# Nanobody replacements against a Vibrio zinc ribbon domain-containing protein

The target, a zinc ribbon domain-containing protein from Vibrio: MHSKIQFRNQTQSLAELHDALTGAALDESLGLYQCHNCMVHYHTESYQALQADNNGQCVACSSSAIKSVQ

The starting nanobody binder, numbered sequentially along its chain: QVQLQESGGGLVQAGGSLRLSCTVSGRSIKFSLMGWFRQAAGKGREFVAAMNGFNDRTYHTDSVKGRFTISKDSAKNTMYLQMNSLKPEDTAVYYCAHTGYRFYVDDESMYPNWGQGTQVTVSS

Predicted complex (target, then binder):
């Protein structure tokens, strides 16, 4: 069983990747975008919210270089 | 260049209530994860509560569940911590914190931006 201490050390695991806006676990069927500056990910709905209301800027690093993973 | 300002601290008797405020400038709380931490004298800083400003999901450490409520006012770009049924053990400096990330919300190292703190003292 993994403790909360292990959560502190697992930010880089692929199994721990989450949408940087909502915190939801990444799901390819929801569409994926990635910030090319800091490498965080977004589902399509989150990407659209950033375009509409956050000047297209990543919430983690403020870069606008967020692109579809496809 | 995110700036955070806490207010609302003070002296209160056990069983009483306080509401803390954290006003944010330089970034919209709608696209932020906002947290509250506290530090009692001689101890490390510990997680209290957090809120995802986009979907309103909230997180609380076990010792404050049912007593503390985190909320926001998006028009004022302000987060609140309503503290009810206060105990002497809640005495601490309370800090608001800001991050762009949405996991490990109870880990203070995930928060690059912090307020100056506001003292809460609960007398018995």
């Amino acid at each position: 069983m993994h403790s909360k201490i292990q959560f502190r050390n697992q930010t880089q695991s692929l199994a721990e990747l989450h949408d940087a806006l909502t915190g939801a676990a990444l799901d390819e069927s929801l569409g994926l975008y990635q910030c090319h500056n800091c490498m965080v990910h977004y589902h399509t709905e989150s990407y659209q919210a950033l375009q509409a209301d956050n000047n297209g800027q990543c919430v983690a690093c403020s870069s606008s270089a967020i692109k579809s993973v496809q | 260049q995110v700036q955070l300002q806490e207010s609302g601290g003070g002296l209160v008797q056990a069983g009483g209530s306080l509401r803390l405020s954290c006003t944010v400038s330089g970034r919209s709380i709608k696209f932020s994860l906002m947290g509250w931490f506290r530090q009692a004298a001689g101890k490390g800083r510990e997680f209290v509560a957090a809120m995802n400003g986009f979907n309103d999901r909230t997180y609380h450490t076990d010792s404050v569940k049912g007593r503390f409520t985190i909320s926001k006012d998006s028009a004022k770009n302000t987060m609140y911590l309503q503290m009810n049924s206060l105990k002497p053990e809640d005495t601490a400096v309370y800090y608001c914190a800001h991050t762009g990330y949405r996991f490990y919300v109870d880990d203070e190292s995930m928060y690059p931006n912090w307020g100056q703190g506001t003292q809460v003292t609960v007398s018995s």

All structures and outcomes here are computed predictions, and none has been checked in the laboratory.

## G100T

What happens when the binder's G100, in CDR3, becomes threonine?

The design comes out behind the start in the prediction, so glycine stays. G100 only grazes target A20, V59 and A60, and with threonine the binder cannot be placed reliably. A branched side chain may not suit the loop as it stands.

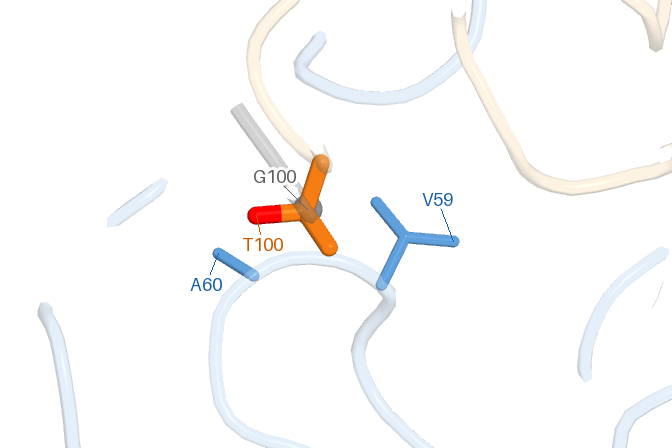
G100T beside target V59 and A60, with the old side chain gray, the new one orange and target residues blue. In every panel, a dashed line is a polar contact in that particular model; the text counts only contacts that most of the models share.

## G100S

How does the smaller serine fare at the same position?

G100S also falls behind and is dropped. Its binding arrangement is uncertain too, and since serine is unbranched, branching alone cannot explain both results.

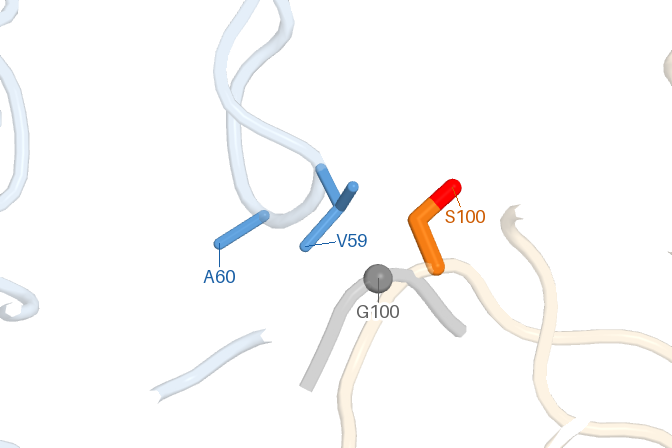
G100S beside target V59 and A60.

## R102A

What if CDR3's R102 is shortened to alanine?

This comes out ahead and becomes the best design so far. Arginine hydrogen-bonds to the backbone of target L21, whereas alanine makes a backbone-to-backbone hydrogen bond with target A20 and rests against L21 and T22. Binder F103 gains target A20, while binder F31 loses A49. A small side chain probably lets the two backbones lie closer.

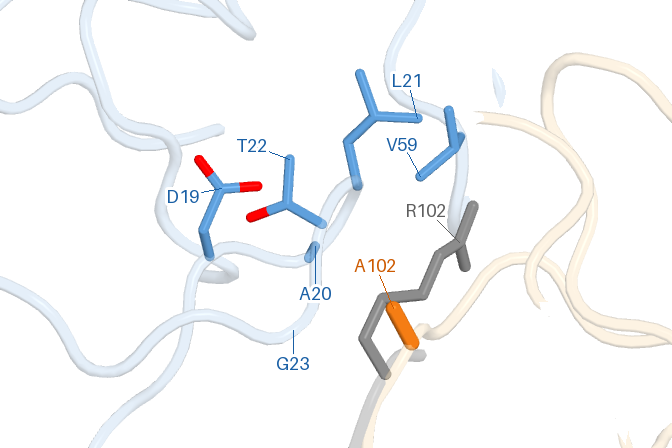
R102A with target D19 through G23 and V59.

## S109G

Does replacing S109 in CDR3 with glycine matter?

The prediction is about level, and serine is retained. Neither residue keeps a consistent contact with the target, which fits the lack of change.

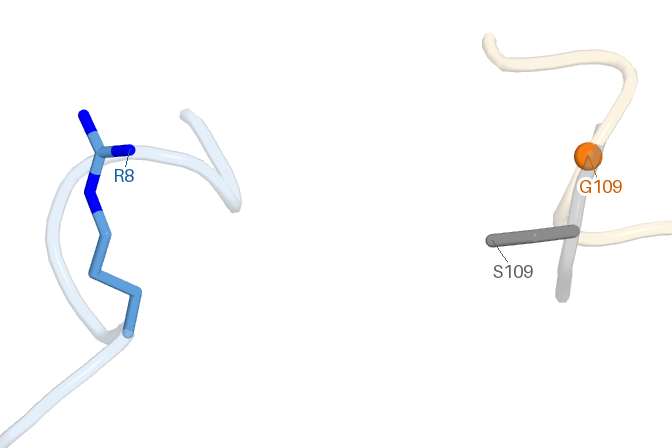
S109G near target R8.

## F31W and F54Y

What comes of pairing F31W in CDR1 with F54Y in CDR2?

The pair moves ahead, and both replacements are carried forward. W31 keeps phenylalanine's contacts with target L21, L50, D53, N54 and V59, adding A49 and a hydrogen bond to N54. Binder Y54 meets target L21, T22 and A49 as before. The broader tryptophan ring, with its NH donor, is a plausible contributor, but neither replacement is tested alone.

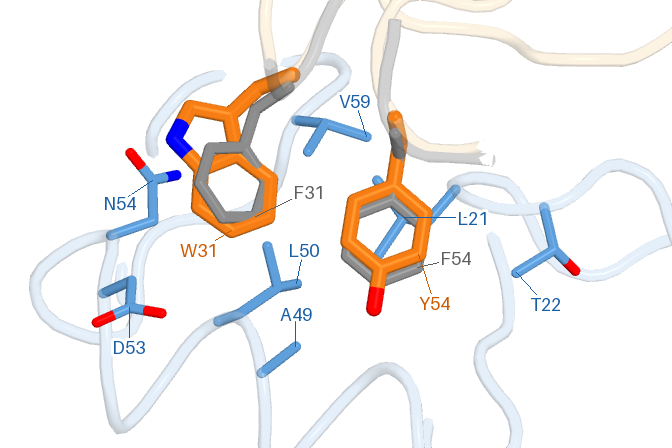
F31W and F54Y with target L21, T22, A49, L50, D53, N54 and V59.

## W31N

How does asparagine compare with the binder's W31?

It comes out far behind, so tryptophan stays. W31 spans a largely nonpolar patch including target L21, L50 and V59, and with asparagine no dependable complex emerges. A small polar amide probably cannot cover that surface.

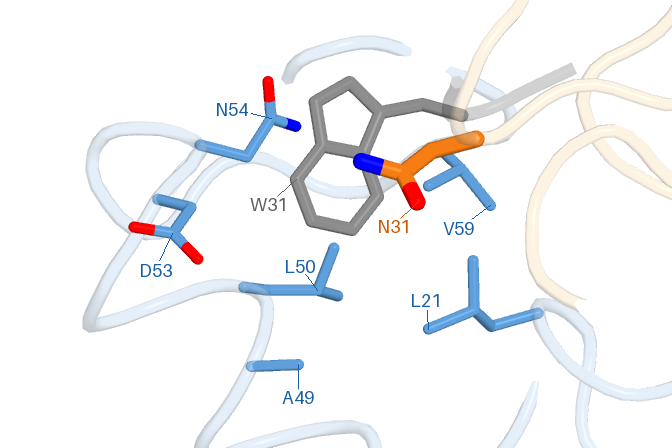
W31N laid onto the earlier design's pose, near target L21, L50, N54 and V59.

## F103G and Y104D

What if the neighboring CDR3 rings F103 and Y104 become glycine and aspartate?

The design lands behind and is set aside. F103 lies against target H18 and A20, and Y104 skims E16 and H18; their replacements only brush H18. Binder A102 loses its packing with target L21 and T22, although binder N52 and Y101 gain contacts. This design alone cannot separate the two replacements.

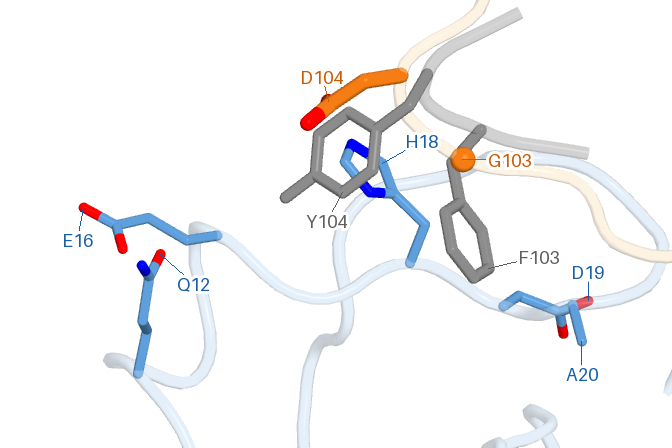
F103G and Y104D with target Q12, E16, H18, D19 and A20.

## F103G

And what does F103G do by itself?

It comes out ahead, giving a new best design so far. Glycine only grazes target H18 and G23, but binder N52 gains a hydrogen bond to the target's T22 backbone. Binder Y101 bonds to the H18 backbone and trades target A60 for A20, while binder A102 again loses packing. Glycine may free the loop to settle differently. The comparison also points to Y104D as the previous design's liability, in that setting.

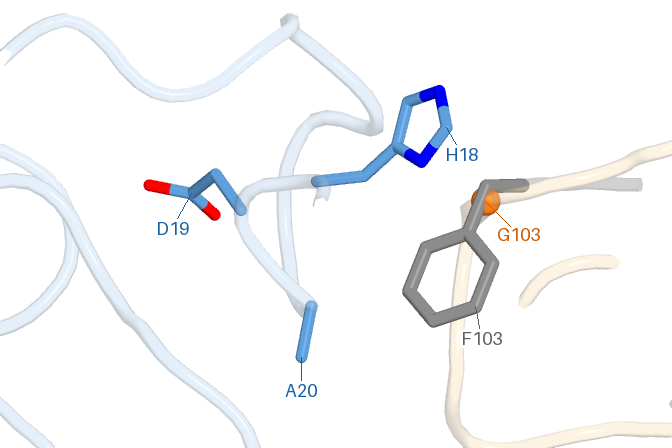
F103G with target H18, D19 and A20.

## Y111A

What follows when Y111 in CDR3 is cut back to alanine?

The prediction puts it far behind, and tyrosine is kept. Neither residue holds a lasting target contact, so direct contacts do not explain this. Binder Y101 and Y104 lose interactions with target H18, while binder R27 gains V59, suggesting that Y111 supports the loop's shape.

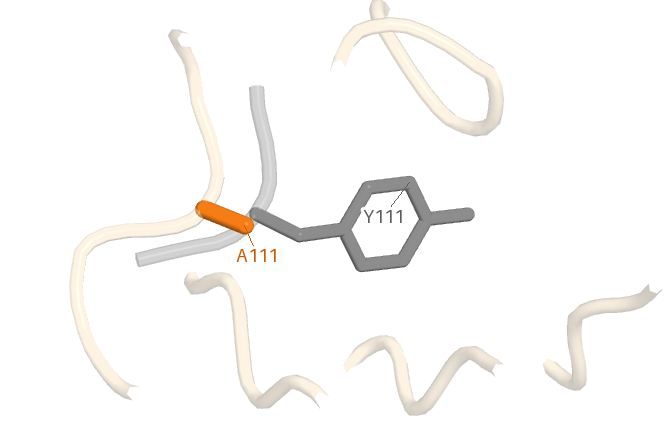
Y111A, with no target residue close enough to be drawn.

## N55D and Y104L

How do N55D in CDR2 and Y104L in CDR3 fare together?

They trail the best design so far and are dropped. Binder N55 and N52 both lose hydrogen bonds to the target's T22 backbone, perhaps because aspartate lacks asparagine's donor group. Y104 lies against target K4 and H18 and bonds to the E16 backbone, whereas leucine scarcely reaches H18. Either replacement could be responsible.

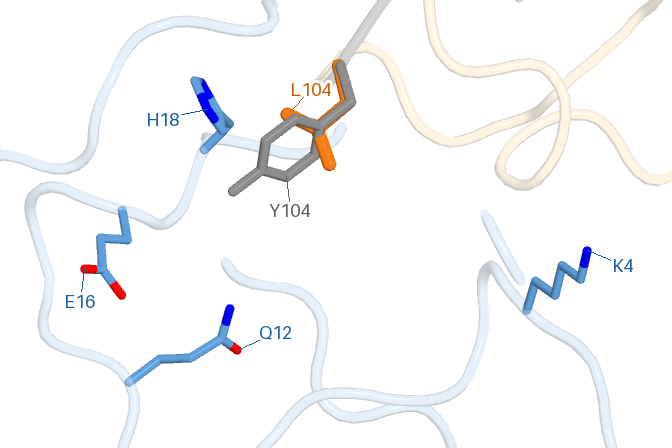
Y104L with target K4, Q12, E16 and H18.

## W31H

What does histidine do in place of the binder's W31?

This design finishes far behind, leaving W31 in place. Tryptophan's contacts around target L21, L50 and V59 give way to an uncertain placement. Histidine is aromatic, but probably too small and polar for a patch that accepts phenylalanine and tryptophan.

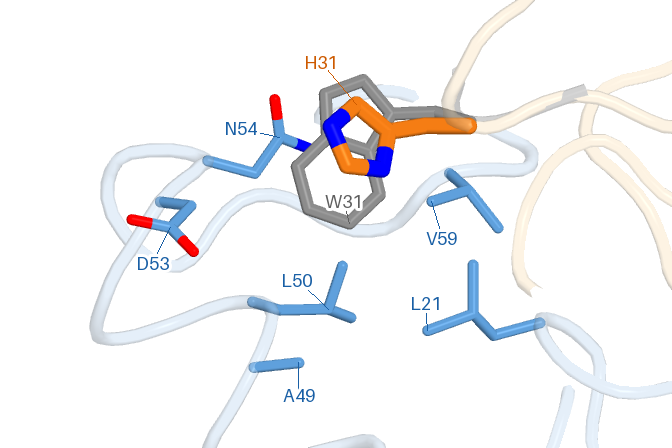
W31H laid onto the earlier design's pose, near target L21, L50, N54 and V59.

## N52P

What happens with proline at N52 in CDR2?

It falls far behind and is discarded. N52 hydrogen-bonds to the backbone of target L21 and T22, and the proline design has no reliable bound position. Proline cannot donate hydrogen bonds and may also distort CDR2.

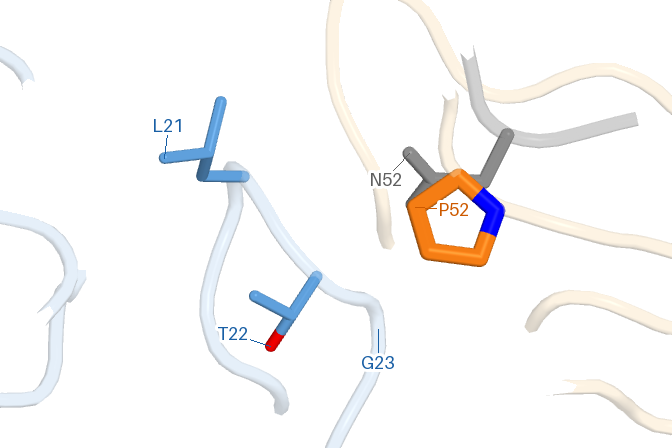
N52P with target L21, T22 and G23.

## W31N and Y101F

What if W31N in CDR1 is combined with Y101F in CDR3?

The combination comes out far behind, and neither is kept. The complex becomes uncertain, leaving unclear what survives of W31's packing or Y101's contacts with target H18, A20 and V40. Phenylalanine lacks tyrosine's hydroxyl, but W31N alone causes a large setback earlier, so little can be inferred about Y101F.

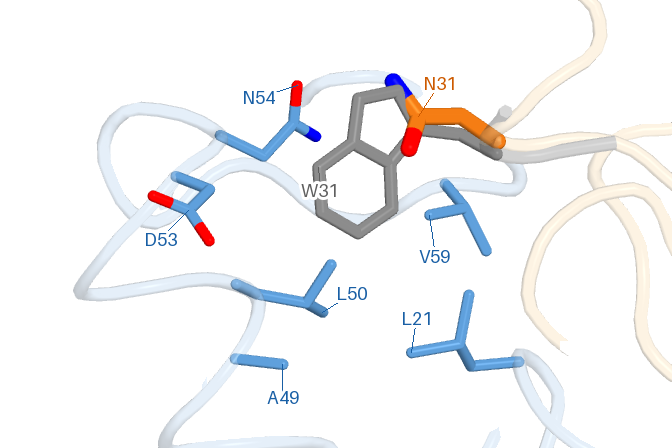
W31N laid onto the earlier design's pose, with target L21, A49, L50, D53, N54 and V59.

## Y54F and G100A

Where do Y54F in CDR2 and G100A in CDR3 leave the design?

They leave it about even, so the best design so far stands. F54 keeps target L21, T22 and A49, and A100 skims the same residues as glycine. Elsewhere, binder S109 and M110 gain contacts with target K4 and R8, respectively, while binder R27, N55 and Y104 lose hydrogen bonds. These changes may offset one another.

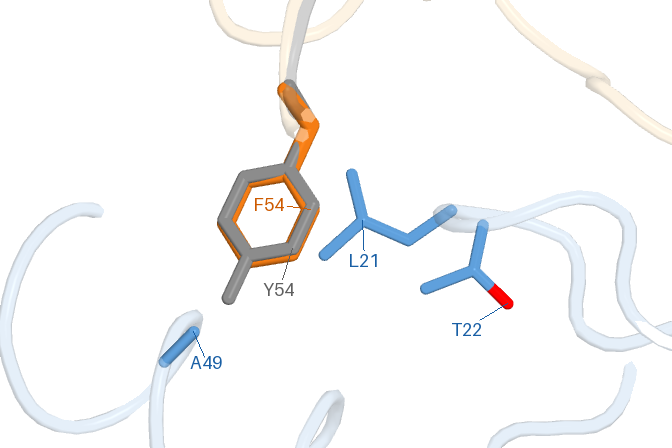
Y54F with target L21, T22 and A49.

## M110T

How does threonine compare with M110 in CDR3?

It ends up far behind, and methionine stays. M110 nestles against target H2, K4 and I5, whereas threonine makes no persistent contact, probably because it is too short. Binder R27 and Y101 also lose their hydrogen bonds to target S62 and H18.

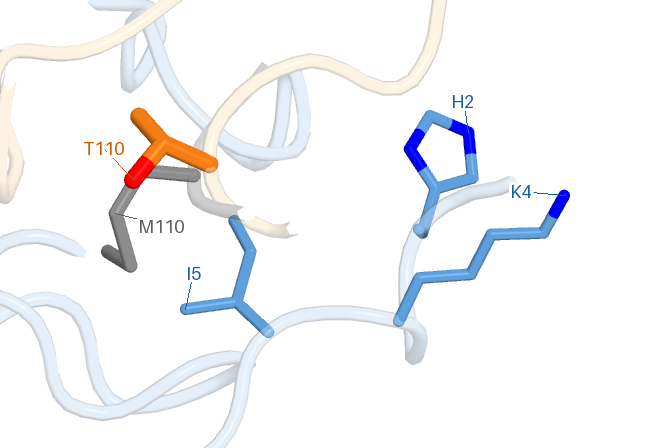
M110T with target H2, K4 and I5.

## Y54L

What if leucine takes the place of CDR2's Y54?

The design drops far behind and is not kept. Tyrosine covers target L21, T22 and A49, but with leucine the binder finds no convincing placement. Since phenylalanine makes the same contacts as tyrosine, a flat ring seems to matter more than nonpolar character alone.

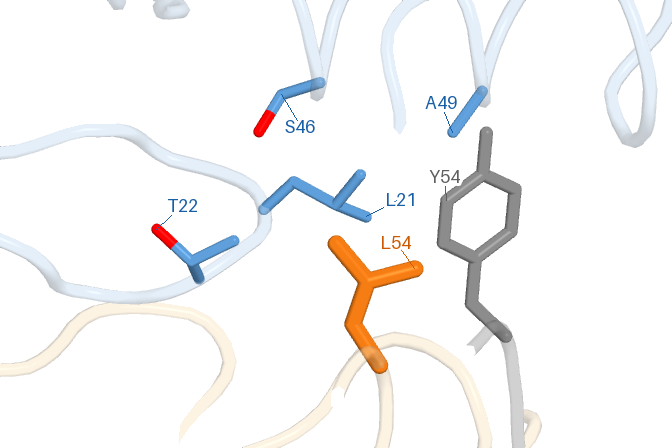
Y54L with target L21, T22, S46 and A49.

## G100T and Y104D

What do G100T and Y104D do together in CDR3?

They come out ahead in the prediction, and both are carried forward. Where glycine hardly touches the target, T100 hydrogen-bonds to the backbone of V59 and A60 and presses against V59. D104 exchanges tyrosine's contacts with target K4, E16 and H18 for a salt bridge with R8. Binder Y101 switches its hydrogen bond from target H18 to N9, and binder M110 gains R8, though binder R27 and Y54 lose target S62 and A49.

Each replacement is unfavorable in an earlier setting. Their value here may depend on each other or, for T100, on the intervening replacements, so neither takes the credit alone.

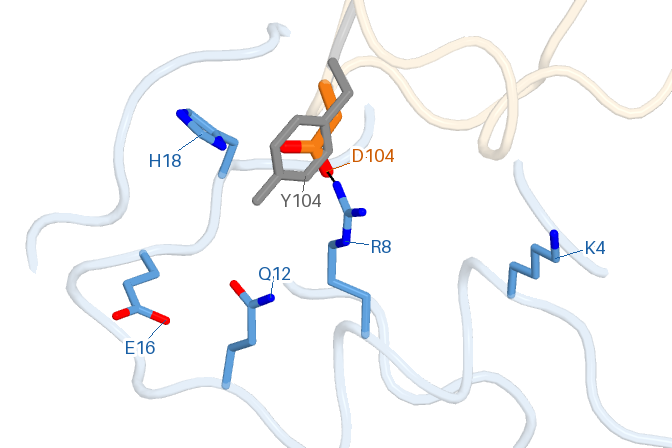
Y104D with target K4, R8, Q12, E16 and H18.

## D107Q

What is the effect of glutamine at CDR3's D107?

It puts the design far behind, so aspartate remains. D107 forms a salt bridge with target R8, while neutral glutamine has no stable contact. Binder D104 loses its own bridge to R8, and binder Y101 leaves target I5 and N9 and gains A60. The charge probably helps hold this whole stretch against the target's helix.

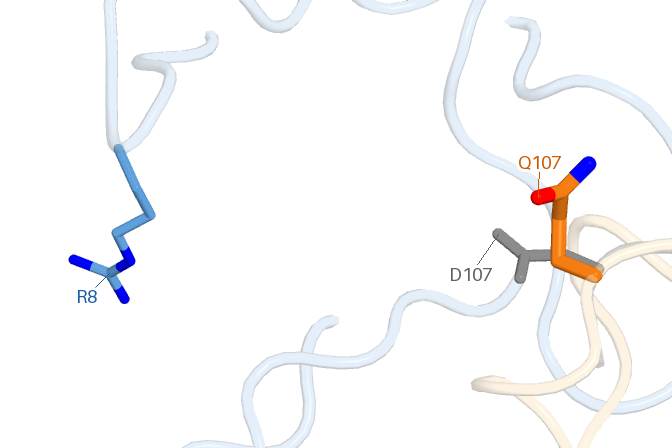
D107Q beside target R8.

## Y101P

How does the design respond to proline at Y101 in CDR3?

It comes out far behind, and tyrosine is retained. Y101 reaches target I5, N9, A20 and V40, whereas proline meets only A20 and L21. The binder shifts, losing the salt bridges to target R8 and T100's bond to target A60. Both the missing aromatic ring and the constrained backbone may contribute.

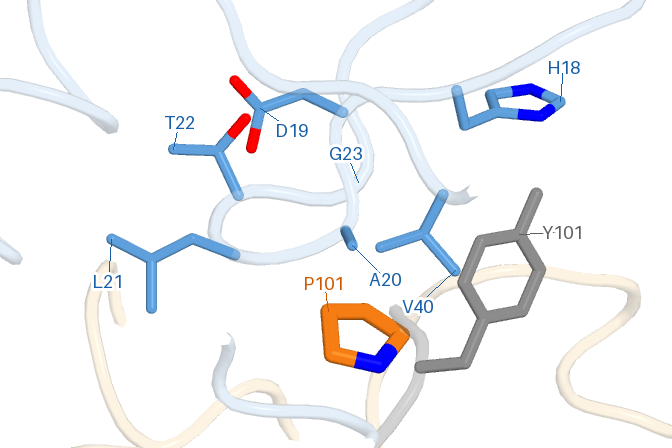
Y101P with target H18 through G23 and V40.

## The design with F31W, F54Y, G100T, R102A, F103G and Y104D

Which design is best overall?

The one carrying these six replacements comes out far ahead of the start, with a confidently predicted interface: QVQLQESGGGLVQAGGSLRLSCTVSGRSIKWSLMGWFRQAAGKGREFVAAMNGYNDRTYHTDSVKGRFTISKDSAKNTMYLQMNSLKPEDTAVYYCAHTTYAGDVDDESMYPNWGQGTQVTVSS

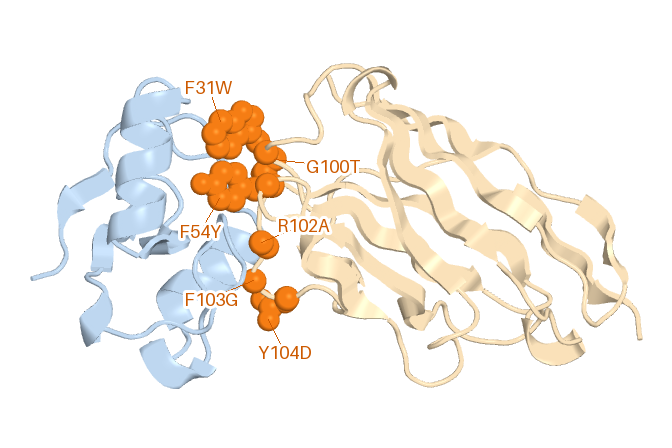
The whole final complex, with the target pale blue, the binder pale orange and side chains that differ from the start as orange spheres.

## What does this target want from a binder?

The predictions favor large aromatic side chains around target L21: tryptophan at binder position 31, extending to target L50 and V59, and tyrosine or phenylalanine at 54, beside target T22. They also favor hydrogen-bond partners for the target's exposed backbone. Binder N52 and N55 serve the L21–T22 stretch, a small A102 pairs with A20, and T100, in the final loop setting, engages V59 and A60.

Along the target's K4–N9 helix, the favored binder offers tyrosine at 101, a long methionine at 110 and aspartates at 104 and 107 facing target R8. Glycine at 103 and tyrosine at 111 appear to help indirectly, through loop shape.

The predictions disfavor smaller polar residues at binder position 31, leucine at 54, proline at 52 or 101, neutral glutamine at 107, and the shorter side chains tried at 110 and 111. T100 and D104 come out ahead only as a pair in the remodelled CDR3, so neither should be assumed to help alone.